Side-chain replacements in a minibinder against UPF0102 protein L21SP5_01635

The target, UPF0102 protein L21SP5_01635 from Bacteroidota: MSQHSETGKWGEALAVDFFAKKKFKIEATNWHWHNKEIDLIVSNQREIIFVEVKTRTAGVLAKPEEALTRAKQKHLLQAANAYIIDHDINKEARFDVITIWINGKQHNLKHTPNAFGPQW

The starting minibinder, 71 residues long: MSKLEKLKELVKFLSKRMPKGNYKFIMLVYYAEFASEDDLPQLKKNLKKQESYFEKYKKEYKELYDEIFKQ

Predicted starting complex, target first:
Amino acid sequence: MSQHSETGKWGEALAVDFFAKKKFKIEATNWHWHNKEIDLIVSNQREIIFVEVKTRTAGVLAKPEEALTRAKQKHLLQAANAYIIDHDINKEARFDVITIWINGKQHNLKHTPNAFGPQW
Amino acid sequence: MSKLEKLKELVKFLSKRMPKGNYKFIMLVYYAEFASEDDLPQLKKNLKKQESYFEKYKKEYKELYDEIFKQ
């Protein structure tokens, strides 16, 4: 429990750093709408990106990155639509996944742009 | 047709008539593709909030819209 919470926080911080280094503005972290959450929201002049952060730890069987489940995609869409309306967003929206594998003090990060979403 | 199915039909009809670059409406159309019956209240709310964008087609969609929003 405690180790998973620390790992998740570290994974989220790594994802924030990843997008900040790419000159994206960090709009929100752990944004909640009803019982749904978006891990990370970033933007630039052209796009707003809703980011799911997946963190894996050593001692868990590592599997190839799989596409988000239909249910998870729906939850992200519900929350993202609420965010877009609440903030009057007039940009293309994108859904990305950041996958982080943590092994002790080391990590690997994979960015999957456009993991799902409409064609604009 | 259920109200959800009518809503999906309405958003599909409107998507072919909306100008390109209406990002909010495109997101609504995409959300509708994933929707189930328990999403209907939120979808109706989102559609109504965007009514100004498609009001000029009112004669074409009014019957279907009224069926979706009927109590």

The site centers on a target helix carrying R70, K74, L77, Q78, N81, I84 and I85. It extends through the loop at D88 to K91 and the strand at E92 to F95, and also includes W33 and the region around P118. The binder covers it with its second and third helices and the adjoining loops. All structures and binding effects described here are computed, and none has been tested by experiment.

What does Y to M at binder position 30 do? It is predicted to destabilize the complex. Y30, in the second helix, rests against target L77, F116, G117 and P118 and hydrogen bonds to the G117 backbone. Methionine has neither the ring nor the hydroxyl, which may explain the loss, but the candidate cannot be placed reliably on the target.

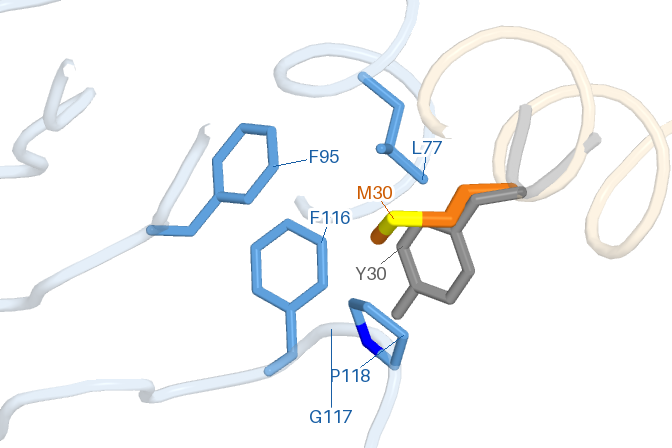
Y to M at position 30 near target L77, F116, G117 and P118, with the old side chain gray, the new one orange and target residues blue. In every panel, a dashed line is a polar contact in that particular model; a bond that most other predictions lack is treated as absent in the text.

How does the design fare with Y to M at position 23 and K to Y at position 24? Computed binding goes down. In this binder loop, Y23 lies against target N90, K91, E92 and W120, while K24 forms a salt bridge with target D88. The new contacts are uncertain, although an uncharged tyrosine cannot keep that bridge. Either replacement could be responsible.

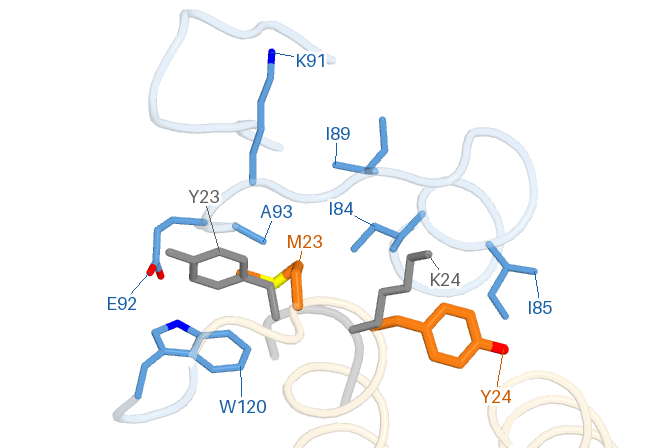
Y to M at position 23 and K to Y at position 24, with target I89, K91, E92 and W120.

What follows from M to L at position 27, E to V at position 33 and F to S at position 34? The result is a predicted loss. Along the binder's second helix, M27 meets a nonpolar target patch including I84, A93 and F95, F34 covers target R70, K74 and L77, and E33 has no lasting partner. No dependable bound structure emerges, so lost nonpolar packing is only a possible cause.

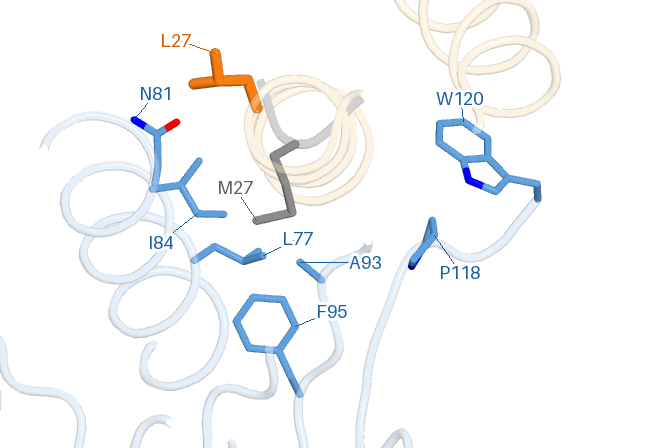
M to L at position 27, with target I84, A93, F95 and P118.

What about Y to K at position 23, F to G at position 34 and D to T at position 39? Together they are predicted to be deleterious. They remove the rings of binder Y23 and F34 and the charge of D39, a third-helix residue that forms a salt bridge with target K74 and a hydrogen bond with Q78. How the candidate would sit is unclear, and the effects cannot be separated.

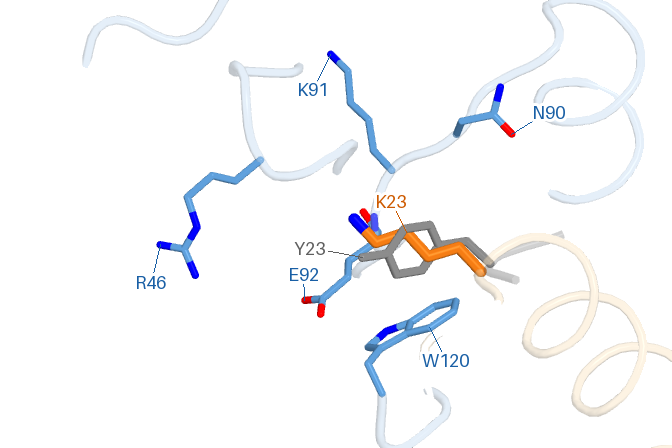
Y to K at position 23, overlaid on the earlier design's pose, with target N90, K91, E92 and W120.

What does V in place of F at position 34 do alone? It is predicted to be neutral, and the starting design remains the running best. Where phenylalanine lies against target R70, K74 and L77, valine only grazes K74 and L77. Elsewhere, binder K24 picks up target I84 and binder Q50 picks up I85, which may compensate. The ring itself appears dispensable.

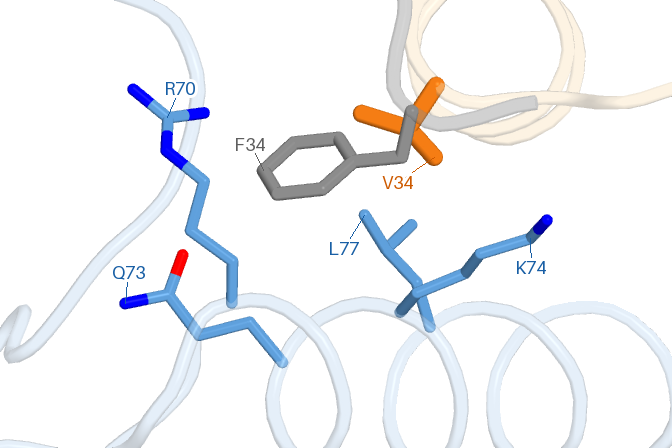
F to V at position 34, with target R70, Q73, K74 and L77.

How does S to D at position 36 affect the complex? It is predicted to stabilize it, and this candidate becomes the running best. In the loop between the binder's second and third helices, serine's hydrogen bond to target K74 gives way to a salt bridge. A negative charge plausibly suits that lysine better than a neutral hydroxyl does. A salt bridge also appears between binder K45 and target D86.

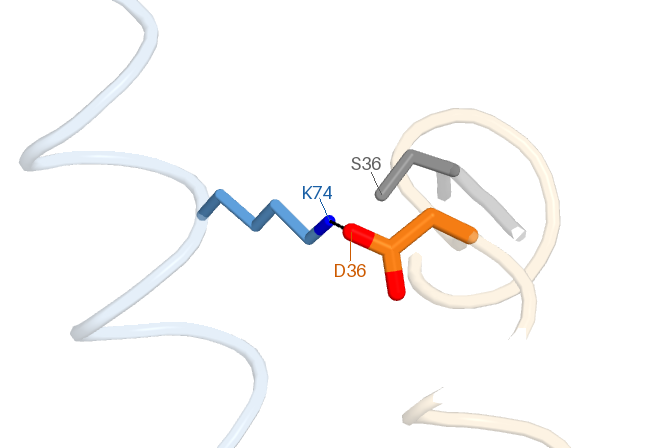
S to D at position 36, with target K74.

What happens with Y to Q at position 30 and Q to L at position 50? Computed binding goes up, and both replacements join D36 in the running best. Q30 keeps contact with target L77 and P118 but gives up F116 and G117. In the third helix, Q50 has no regular partner, whereas L50 settles against target I85, a natural pairing of nonpolar side chains.

The backbones of binder M27 and L28 also gain hydrogen bonds to target N81, and binder K24 gains one to the backbone of target I89, while the bridge from K45 to target D86 disappears. The benefit could come from either replacement or from these wider adjustments.

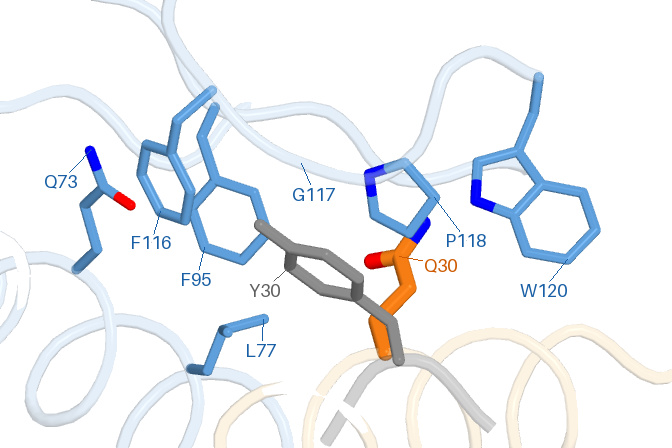
Y to Q at position 30, with target L77, F116, G117 and P118.

What is the effect of Y to H at position 23, E to W at position 33 and F to L at position 34? It is a large predicted loss. In the running best, Y23 lies along target N90 to E92, E33 just brushes R70, and F34 covers R70, Q73, K74 and L77. Smaller side chains at 23 and 34 or added bulk at 33 might spoil the fit, but the model offers no trustworthy arrangement to show which.

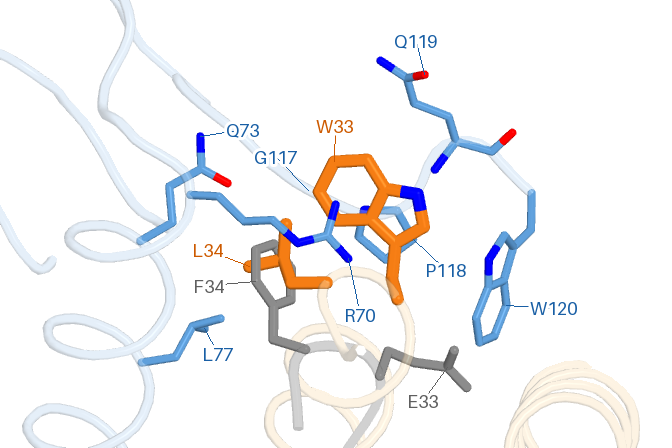
F to L at position 34 and E to W at position 33, with target R70, Q73, L77 and P118.

How do Y to H at position 31 and F to A at position 34 compare with the running best? Computed binding goes down sharply. Binder Y31, in the second helix, hydrogen bonds to target Q78 and leans on Q78 and N81, just along from the patch under binder F34. Shrinking both may leave too much of the target helix uncovered, though the new contacts are unresolved.

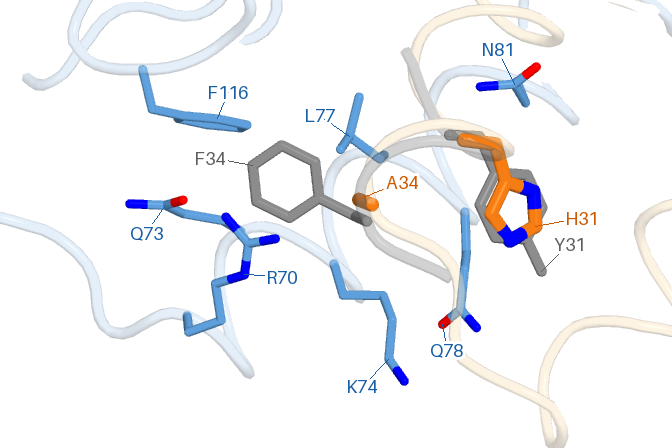
F to A at position 34 and Y to H at position 31, overlaid on the earlier design's pose, with target K74, L77, Q78 and N81.

What comes of M to D at position 27 and N to Y at position 46? The pair is predicted to be strongly deleterious. Binder M27 touches target I84, A93 and F95, and N46, in the third helix, touches I85. The candidate finds no convincing placement. Burying a charge in a nonpolar patch is a likely cost, and the bulkier tyrosine may add to it.

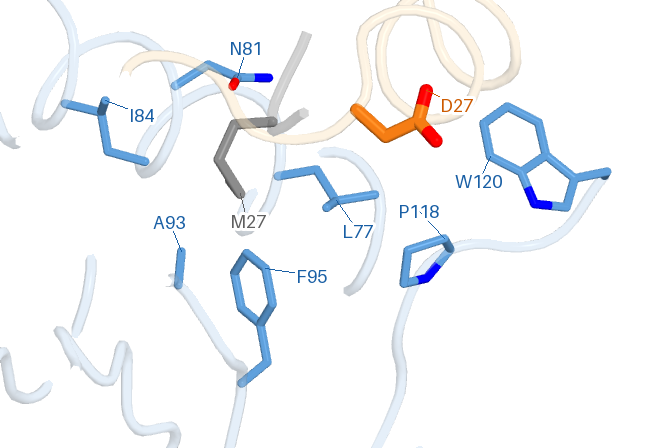
M to D at position 27, with target N81, I84, A93 and F95.

What about Y to V at position 23, L to H at position 28 and Y to G at position 53? They are predicted to destabilize the complex greatly. Beforehand, binder Y23 rests on target N90 to E92, the L28 backbone hydrogen bonds to target N81, and Y53 hydrogen bonds to target D88. Glycine cannot make that side-chain bond and may loosen the third helix, but without a reliable structure the cause stays open.

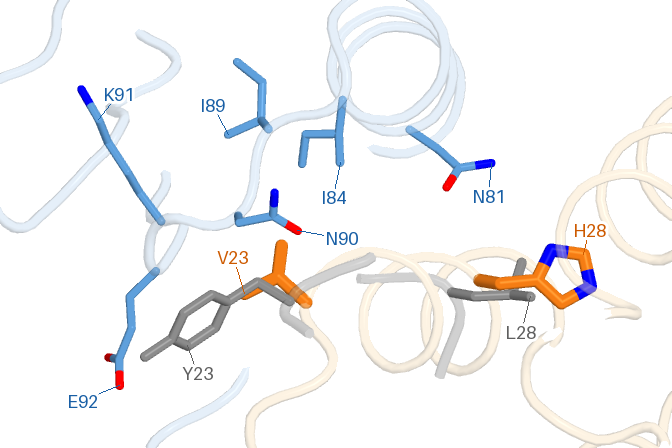
Y to V at position 23 and L to H at position 28, with target N81, N90, K91 and E92.

What does M to V at position 27 do by itself? It brings a predicted loss. Methionine reaches target I84, A93 and F95, whereas valine here meets only N81 and I84. Binder L28 trades its backbone hydrogen bond to target N81 for simple packing, and binder N46 gains a hydrogen bond to N81. In this setting, losing touch with the target strand probably outweighs the additions.

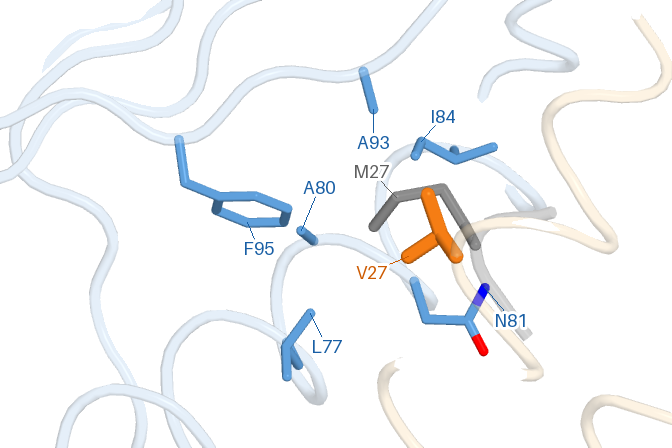
M to V at position 27, with target N81, I84, A93 and F95.

How does the design respond to M to Q at position 27 and D to Y at position 39? Computed binding falls steeply. A polar amide replaces the methionine facing target I84, A93 and F95, and an uncharged ring replaces the aspartate that engages target K74 and Q78. Either mismatch could matter, and the bound geometry is too uncertain to decide.

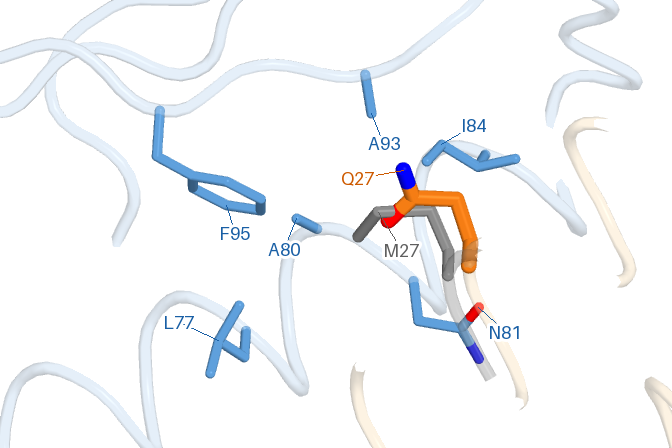
M to Q at position 27, with target A80, I84, A93 and F95.

What happens with M to F at position 27 and N to D at position 46? Computed binding is about unchanged, and neither is carried forward. F27 retains target I84, A93 and F95 and also presses on L77, A80, N81 and W120. D46 stays on target I85 and hydrogen bonds to N81. However, binder L28 loses its backbone bond to N81, and binder D39 its packing against target K74, which may offset the broader coverage.

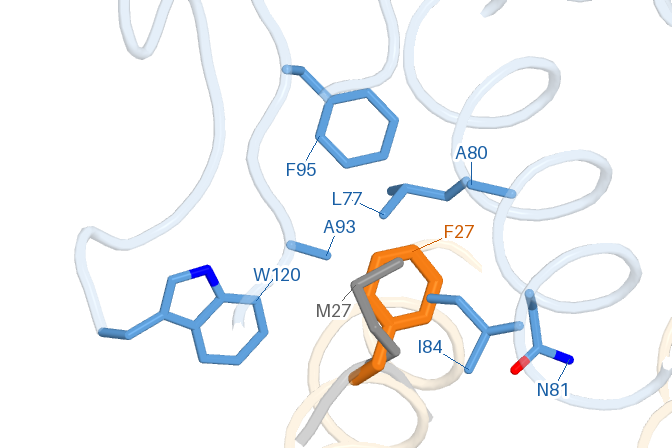
M to F at position 27, with target L77, A80, I84, F95 and W120.

What follows from Q to G at position 30, K to M at position 49 and L to M at position 50? The outcome is a large predicted loss. Binder Q30 contacts target L77 and P118, K49 and L50 both lie against target I85, and K49 forms a salt bridge with target D86. The candidate's placement is undetermined, but glycine within a helix and the missing positive charge are both plausible costs.

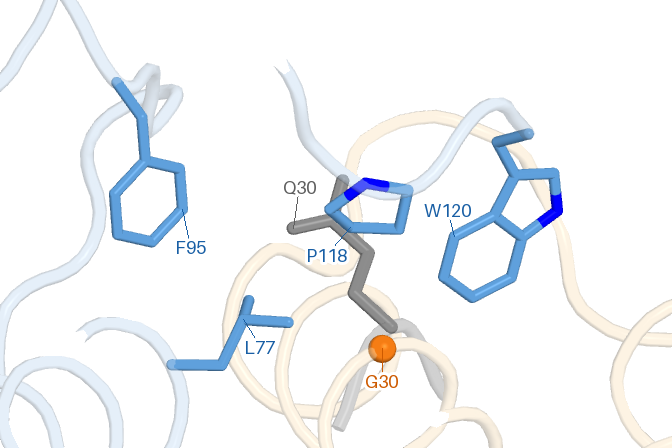
Q to G at position 30, with target L77, F95, P118 and W120.

How do L to M at position 28, F to P at position 34 and Q to F at position 42 fare? They are predicted to be highly deleterious. In the running best, the L28 backbone bonds to target N81, F34 spans target R70 to L77, and Q42, in the third helix, touches target W33. Proline may distort the second helix, though no clear complex is modeled and the other replacements may contribute.

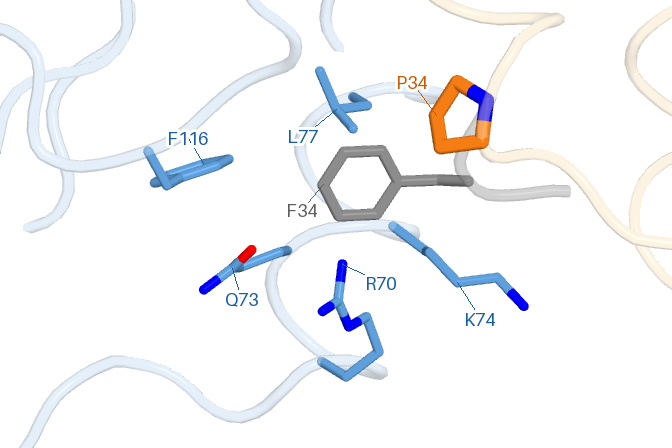
F to P at position 34, with target R70, Q73, K74 and L77.

What is the effect of K to R at position 24, M to V at position 27 and F to M at position 34? It is a large predicted gain, and all three enter the running best. R24 keeps the salt bridge with target D88 and lies against N90, giving up lysine's packing on I84 and D88 and its hydrogen bonds to I89 and N90. V27 contacts target A80, N81, I84 and F95, and flexible M34 covers the same target residues as phenylalanine.

The backbones of binder G21 and Y23 gain hydrogen bonds to target N90. At target N81, binder L28 swaps its backbone bond for packing and binder Y31 loses contact. Valine at 27, a predicted loss alone, reaches target F95 in this company. That suggests the replacements reseat the binder together, and none can take sole credit.

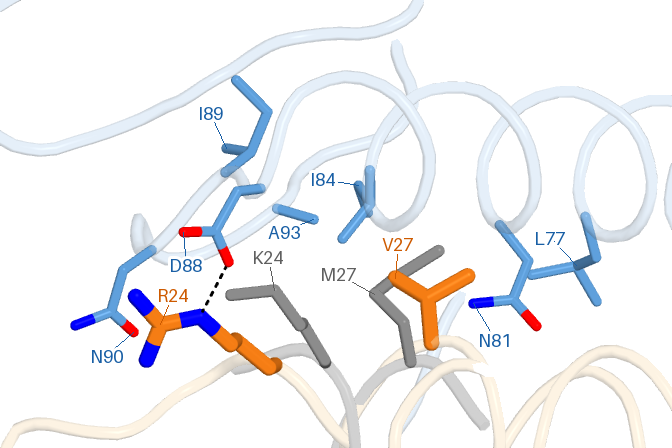
M to V at position 27 and K to R at position 24, with target N81, I84, D88 and N90.

This candidate is the best overall, with a confidently modeled interface and a large predicted gain over the start. It carries the new residues R24, V27, Q30, M34, D36 and L50.

Its sequence: MSKLEKLKELVKFLSKRMPKGNYRFIVLVQYAEMADEDDLPQLKKNLKKLESYFEKYKKEYKELYDEIFKQ

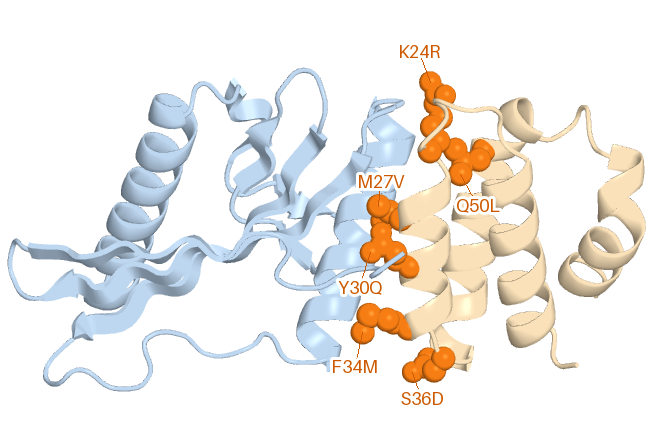
The whole final complex, with the target pale blue, the binder pale orange and side chains that differ from the start as orange spheres.

The predictions favor a largely nonpolar center flanked by matched charges. Binder position 27 suits a nonpolar side chain that reaches target I84 and F95, with the best size depending on its neighbors. Position 34, over target K74 and L77, accepts phenylalanine or valine and holds methionine in the best design. Tyrosine or glutamine serves at 30, and leucine at 50 gives target I85 a nonpolar partner. At the flanks, the favored design sets acidic residues at 36 and 39 against target K74 and a basic residue at 24 against target D88. Only the predicted benefit of D36 is shown in isolation.

The predictions also favor keeping the binder's tyrosines at 23, 31 and 53, which meet target N90 to E92, Q78 and D88 respectively. They argue against methionine at 30 and, less directly, against polar or charged residues at 27, removing the charge at 39, and glycine or proline in the contacting helices. Those latter warnings, like the case for the tyrosines, rest on candidates with several replacements at once.